# Fitting a nanobody to an archaeal phosphotyrosine protein phosphatase

How do you grip a surface that mixes oil with charge? Our site on an archaeal phosphotyrosine protein phosphatase spans helices and loops, with hydrophobic side chains lying beside glutamates. A binder must cover the former without stripping water from the latter and leaving their charge unanswered.

Target sequence: MKLLFVCTANSDRSPTAEEVFKDKHETKSAGIFERSNTVLTRALIKWADKIFCMQEVHKEVALEIEPNAVDKIIVLGIEDIYSRGDPILIKELKKKVGKYLDLE

Starting nanobody: DVQLVESGGGVVQPGGSLRLSCVASGYTFSIVIIGWYRQAPGKEREKVAHIVLGTLLIYADSAKGRFTISRDESKNTVYLQMNSLRPEDTAAYYCRALSDRTQRAYWGQGTLVTVSS

Predicted starting complex, target first:
């Protein structure tokens, strides 16, 4: 399944999620800030089967870009308090993302 | 923690032009969407034109081909150039910014545009 992870700067939360789920899925990550490593685009949104936004603002930005994506966006509620690869962040990602992958 | 001040409204004849400005101050580096809404008398507030920073410009159908949104990063200012104005463009125009830091939208006070002969 094609999974897109979206956070602000694409530095910590979304690259961590991309790495955690890449063994079983095709994963990409993006940021909504204009100076992100990978900036969110319509092409990325269309590529994804599911889009995991860390917070509501990331969803709002994604829907401004592609309104038709509403049914494949999930907001995780993961705040910008973690470094890349943080074990607590990884645990939260497996818990919150895993339940949506298990429904398939 | 973001303040928005609009200017540039006024009275103009049909076919005329106006340029609106929205100056952002405060914690502006966390803005991810900024743009313009309008509200005509007796109508709901509607989107006009928005910038998704780092990505693209979005226009309502009513604005396409007549209005141009642009940004001057050095001045923390967003412009709405309105050309070929029509009486139905008469409204209060509001700047809105979405902040990633606070997870909230912020609004300016509005600037009035009147298009009449």
């Amino acid at each position: 399944m094609k999974l897109l992870f979206v956070c602000t700067a694409n530095s910590d939360r979304s690259p961590t999620a991309e790495e955690v789920f890449k063994d079983k899925h095709e994963t990409k990550s993006a940021g909504i800030f204009e100076r992100s490593n990978t900036v969110l685009t319509r092409a990325l949104i269309k590529w994804a089967d599911k889009i995991f936004c860390m917070q509501e603002v990331h969803k709002e930005v994604a829907l401004e870009i592609e309104p038709n994506a509403v049914d494949k966006i999930i907001v995780l509620g993961i705040e910008d308090i973690y470094s890349r690869g943080d074990p607590i962040l990884i645990k939260e990602l497996k818990k919150k993302v895993g339940k949506y992958l298990d429904l398939e | 923690d973001v303040q928005l001040v609009e200017s540039g409204g006024g009275v103009v004849q049909p076919g005329g032009s106006l340029r609106l400005s929205c100056v952002a101050s405060g914690y502006t580096f966390s803005i991810v969407i900024i743009g313009w809404y309008r509200q005509a008398p007796g109508k709901e507030r509607e989107k006009v034109a928005h910038i998704v920073l780092g990505t693209l410009l979005i226009y309502a159908d009513s604005a396409k081909g007549r209005f141009t949104i642009s940004r001057d990063e050095s001045k923390n200012t967003v412009y709405l150039q309105m050309n070929s104005l029509r009486p139905e463009d008469t409204a209060a125009y509001y700047c809105r910014a979405l902040s990633d830091r606070t997870q909230r939208a912020y609004w300016g006070q509005g600037t009035l545009v009147t298009v009449s002969s």

Every structure and binding effect here is computed rather than measured. Numbering runs sequentially along each chain, not by an antibody scheme, and mutations are always in the binder.

Initially, the binder's CDR loops cover target Ile32, Val57, Val61 and Ile65. Binder Lys47, Arg71 and Arg96 form salt bridges with target Glu64, Glu34 and Glu60, respectively. This design is our first running best.

## Round 1

Problem: Would you expect V32T+T55N to destabilise the complex?

Solution: Yes, it is likely destabilised, and no reliable pose emerges. In CDR1, Val32 packs against target Ile32 and Val61, while CDR2's Thr55 has no steady partner. Threonine may suffer by bringing a hydroxyl to a hydrophobic patch, though the mutations are not tested separately.

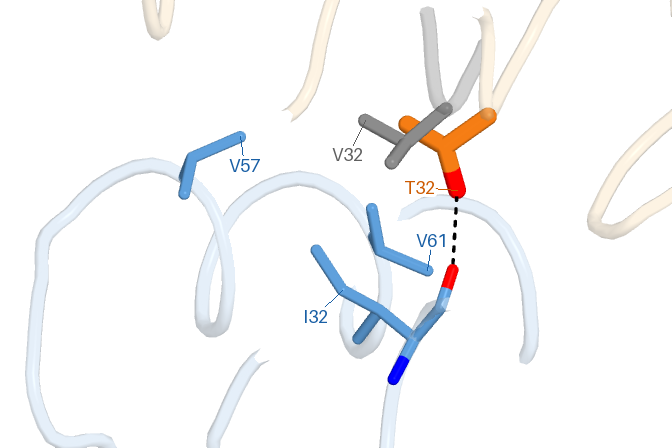
V32T beside target Ile32, Val57 and Val61, with the old side chain gray, the new one orange and target residues blue, as in every close-up. The close-ups each come from a single predicted structure, whose polar contacts are dashed; some don't hold up in repeat predictions, and the text doesn't count them.

## Round 2

Problem: Does F29Y+G54V+Q103M weaken the interaction?

Solution: Yes, it is predicted to weaken greatly. Binder Phe29 and Gly54 only graze target Phe33 and Glu34, respectively, while CDR3's Gln103 rests on target Gln55 and Val57. The variant has no dependable pose, so contacts cannot identify the cause.

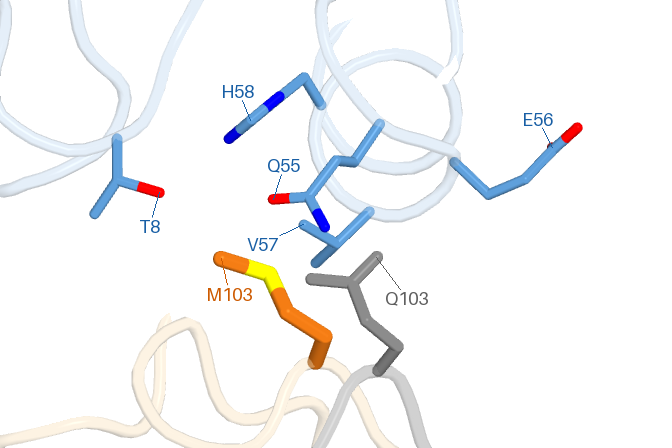
Q103M near target Gln55, Glu56 and Val57.

## Round 3

Problem: Following V32P+D100A+Q103N, how does binding compare with the running best?

Solution: It is predicted to be better, and this becomes the running best. Pro32 keeps valine's contacts with target Ile32 and Val61. In CDR3, Ala100 retains target Ile32 but gives up aspartate's contacts with Thr8, including a hydrogen bond, and Val57. Asn103 keeps target Val57 without Gln55, and binder Ser30 gains target Phe33. Perhaps proline stiffens CDR1 while alanine avoids burying a charge.

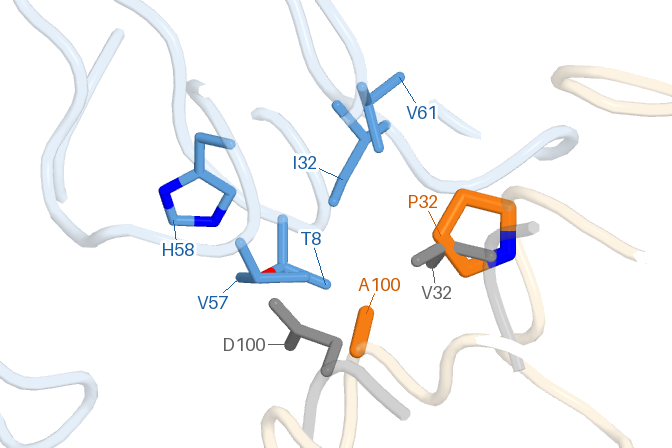
D100A and V32P among target Thr8, Ile32, Val57 and Val61.

## Round 4

Problem: Would you expect S30F+A100N to destabilise the complex?

Solution: Yes, the model finds it less stable. Binder Phe30 adds target Thr8 and Ile32 to serine's contact with Phe33. Asn100 hydrogen-bonds to target Thr8 but loses alanine's packing on Ile32. The extra contacts may not repay that loss and the cost of dehydrating an amide.

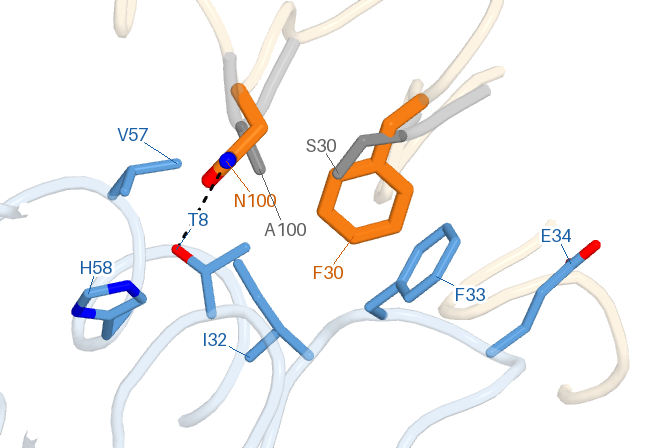
S30F and A100N near target Thr8, Ile32 and Phe33.

## Round 5

Problem: Does P32L+I58L+R96Q weaken the interaction?

Solution: Yes, the predicted loss is large, with no trustworthy pose. Leucine replaces the compact Pro32 against target Ile32 and Val61, binder Ile58 only brushes target Glu64, and glutamine cannot reproduce Arg96's salt bridge with target Glu60. Crowding at position 32 is one possible explanation.

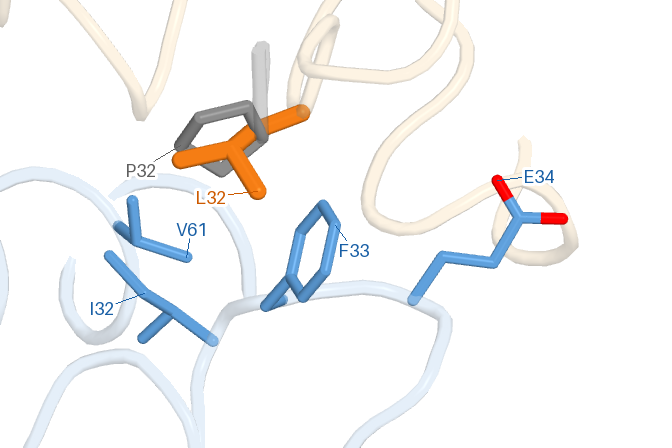
P32L beside target Ile32 and Val61.

## Round 6

Problem: Following S30R+L56I+R96Y, how does the binder compare with the running best?

Solution: It is expected to bind better, so we carry all three forward. Arg30 packs on target Thr8 as well as Phe33, CDR2's Ile56 keeps leucine's contact with target Ile65, and the backbone of binder Gly54 gains a hydrogen bond to target Glu34. Tyr96 has no steady partner, so the salt bridge to target Glu60 appears dispensable here.

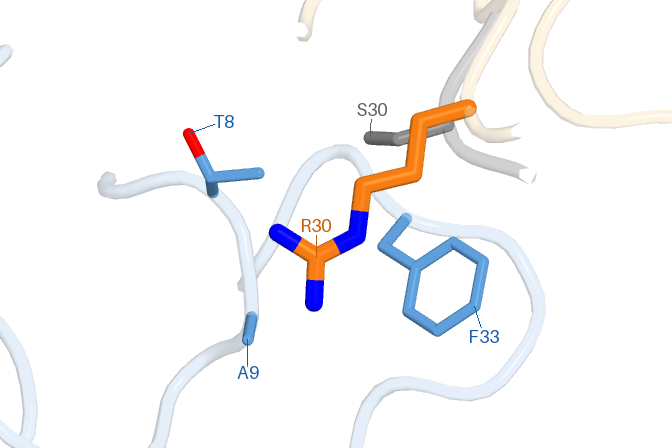
S30R near target Thr8, Ala9 and Phe33.

## Round 7

Problem: Would you expect R30D+G54N+L98S to destabilise the complex?

Solution: Yes, probably severely, and the pose becomes uncertain. Aspartate reverses the charge where Arg30 meets target Thr8 and Phe33. Asparagine restricts the backbone where Gly54 bonds to target Glu34. Serine removes much of CDR3's Leu98, which covers target Val57 and Glu60. Any of these could matter.

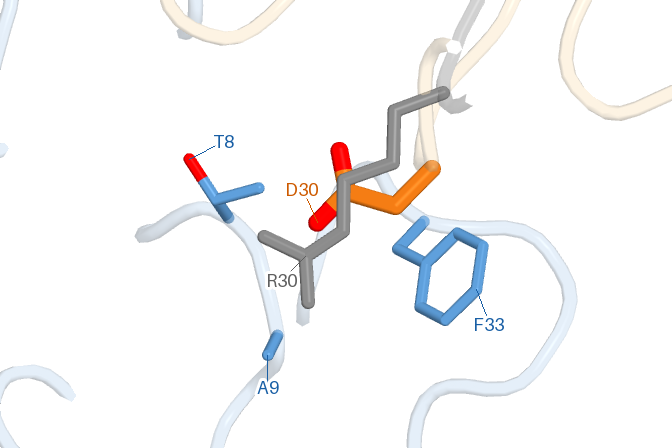
R30D near target Thr8, Ala9 and Phe33, with the variant overlaid on the earlier design's pose.

## Round 8

Problem: Does I33Y+H50N+N103F weaken the interaction?

Solution: Yes, sharply in the prediction, which settles on no clear pose. Binder Ile33 lies against target Val61 and Glu64, His50 hydrogen-bonds to that glutamate, and Asn103 meets target Val57. The new aromatic rings may be too bulky, or the shorter Asn50 may miss the hydrogen bond.

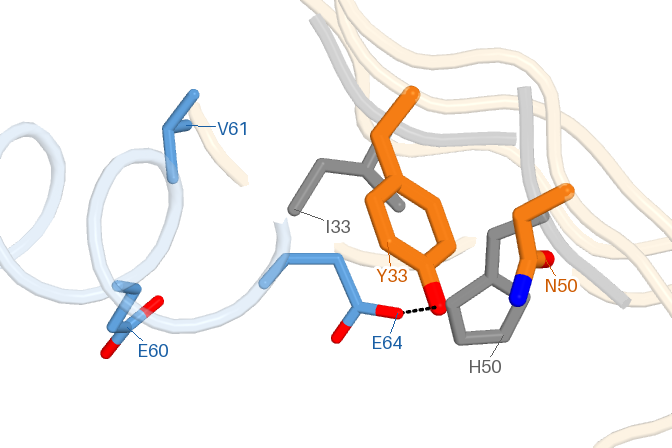
I33Y and H50N facing target Glu60, Val61 and Glu64.

## Round 9

Problem: Following L53W+I56L+N103M, how does binding compare with the running best?

Solution: It is modelled as far worse, without a credible pose. CDR2's Leu53 nestles among target Ile32, Val39, Leu40 and Val61, where tryptophan may not fit. The other mutations alter contacts with target Ile65 and Val57 and could share the blame.

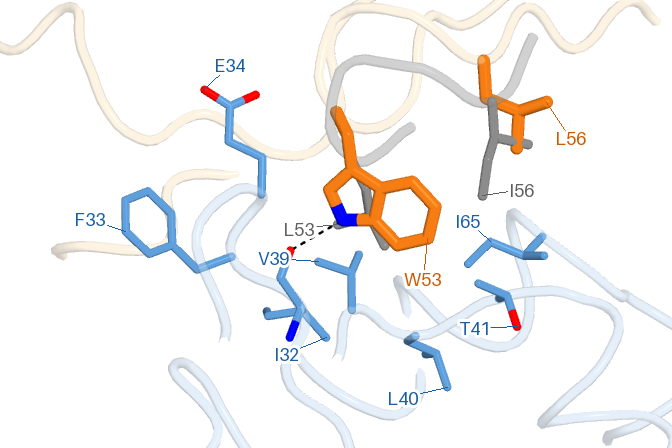
L53W and I56L near target Ile32, Val39, Leu40 and Ile65.

## Round 10

Problem: Would you expect T28I+R30S to destabilise the complex?

Solution: No, it is likely stabilised, giving a new running best. Ile28 just reaches target Glu34, where threonine had no steady contact, and Ser30 keeps target Phe33 but releases Thr8. Neighbouring residues change more. Binder Tyr27 now packs on target Phe33, while Phe29 packs on target Glu34 and forms a backbone-to-backbone hydrogen bond with it. Gly54's bond to that glutamate disappears. We can infer that CDR1 sits better against this target loop.

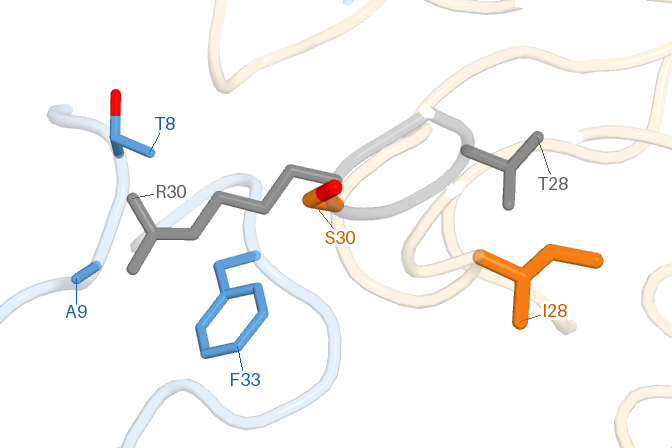
R30S and T28I, with target Thr8, Ala9 and Phe33.

## Round 11

Problem: Does I33R+I56V+L98M weaken the interaction?

Solution: Yes, a large loss is predicted, and no pose is convincing. Arginine might seem suited to target Glu64, but binder Ile33 also covers target Val61, a poor neighbour for a charge. The other mutations shorten the side chain meeting target Ile65 and loosen the one meeting Val57, so the cause stays open.

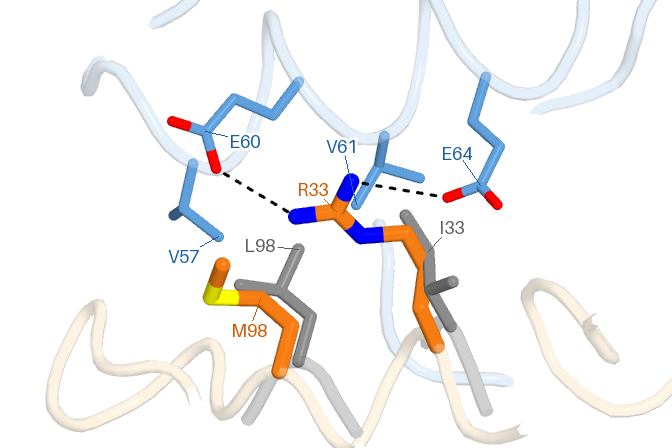
I33R and L98M near target Val57, Glu60, Val61 and Glu64.

## Round 12

Problem: Following L53F+L98I, how does the binder compare with the running best?

Solution: It is expected to bind far worse, with its placement unresolved. Both mutations preserve hydrophobicity but change shape: a flat ring for the target cluster around Val39 and Leu40, and an earlier branch for target Val57. Being oily is apparently not enough.

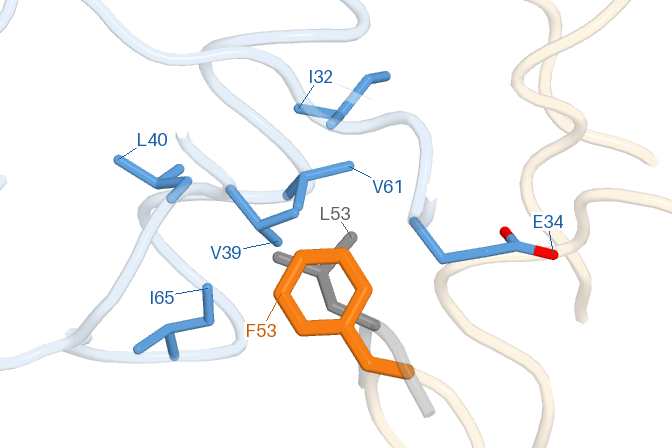
L53F amid target Ile32, Val39, Leu40 and Val61.

## Round 13

Problem: Would you expect F29V+L53G+Y96F to destabilise the complex?

Solution: Yes, it is likely much less stable, and no firm pose remains. Valine shrinks binder Phe29, which spans target Phe33, Glu34 and Arg35, and glycine removes Leu53's side chain from the hydrophobic cluster. Lost packing seems a likelier cause than the change to Tyr96, which scarcely reaches target Glu60.

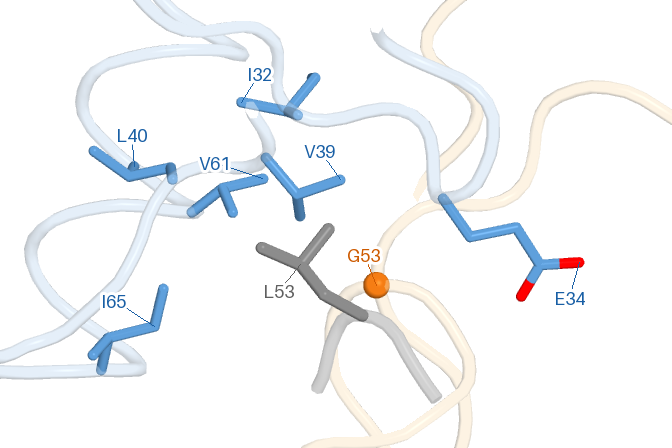
L53G amid target Ile32, Val39, Leu40 and Val61.

## Round 14

Problem: Does I28V+I56T weaken the interaction?

Solution: Yes, greatly, according to the model. Val28 loses the faint contact with target Glu34, and the smaller, polar Thr56 leaves target Ile65 and merely grazes Arg42. Binder Tyr27 no longer packs on target Phe33, and Phe29 loses its packing and backbone bond with target Glu34, although Gly54's bond returns. Small changes seem to travel beyond their own positions.

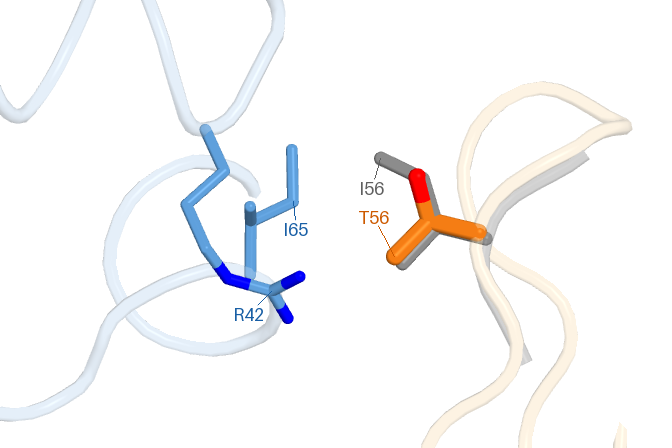
I56T near target Arg42 and Ile65.

## Round 15

Problem: Following L53R+I58Q+A100S, how does binding compare with the running best?

Solution: It is predicted to be far worse, with no secure pose. Arginine would bring charge into Leu53's hydrophobic niche, plausibly the greatest cost. The others add polarity where binder Ile58 skims target Arg42 and Glu64 and where Ala100 meets target Ile32.

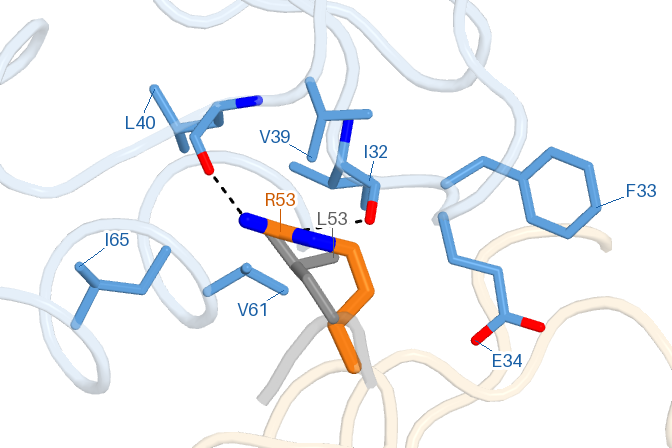
L53R amid target Ile32, Val39, Leu40 and Val61.

## Round 16

Problem: Would you expect I56L+A100S+N103Q to destabilise the complex?

Solution: Yes, it is likely destabilised. Leu56 keeps target Ile65, Gln103 adds target Gln55 to Val57, and binder Ile58 gains packing on target Glu64. But Ser100 only brushes target Thr8, Ile32 and Val57, where alanine sat firmly on Ile32. Binder Tyr27's packing on target Phe33 and Phe29's hold on target Glu34 also disappear. These losses may outweigh the gains.

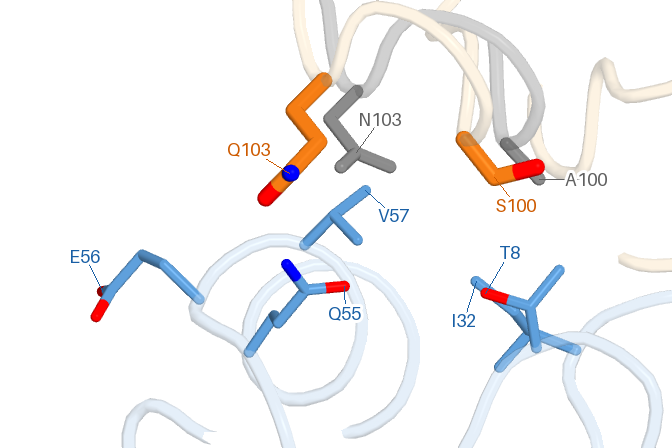
N103Q and A100S near target Thr8, Ile32, Gln55 and Val57.

## What does this target want?

The overall best comes from round 10 and carries T28I+V32P+L56I+R96Y+D100A+Q103N, with position 30 back to serine. Its interface is confidently modelled, and its predicted binding is far better than that of the start.

Final nanobody: DVQLVESGGGVVQPGGSLRLSCVASGYIFSIPIIGWYRQAPGKEREKVAHIVLGTILIYADSAKGRFTISRDESKNTVYLQMNSLRPEDTAAYYCYALSARTNRAYWGQGTLVTVSS

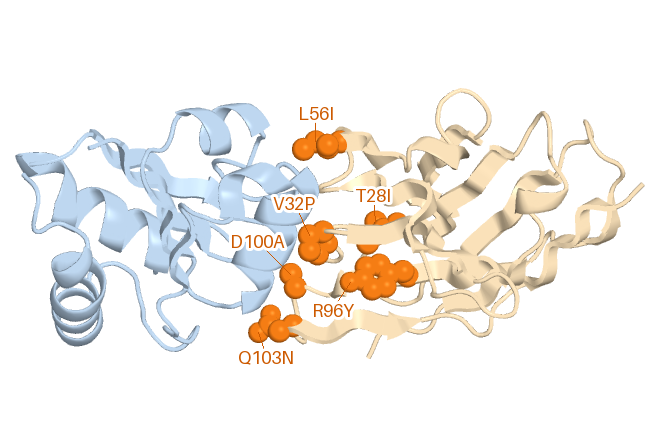
The whole final complex, with the target pale blue, the binder pale orange and side chains that differ from the start as orange spheres.

Because mutations come in groups, the lessons for single positions are inferences. The predictions favor a closely fitted hydrophobic centre: binder Leu53 among target Ile32, Val39, Leu40 and Val61, compact Pro32 and Ala100 on target Ile32, and binder Ile33 on target Val61. Binder Val52 and Ile56 cover target Ile65, while Leu98 and the short Asn103 meet target Val57.

At the rim, they favor aromatic Tyr27 and Phe29 with small Ser30 against target Phe33. Tyr27 also hydrogen-bonds to target Arg35, and Phe29's backbone to target Glu34. Binder His50 and Lys47 answer target Glu64, and Arg71 answers target Glu34, though the two salt bridges are never tested by mutation. Target Glu60 appears not to need one.

The predictions discourage swapping Leu53 for an aromatic, glycine or arginine, enlarging binder positions 32 and 33, and making positions 56 and 100 polar. Above all, they favor side chains that fit and keep CDR1 seated over those that simply add contacts.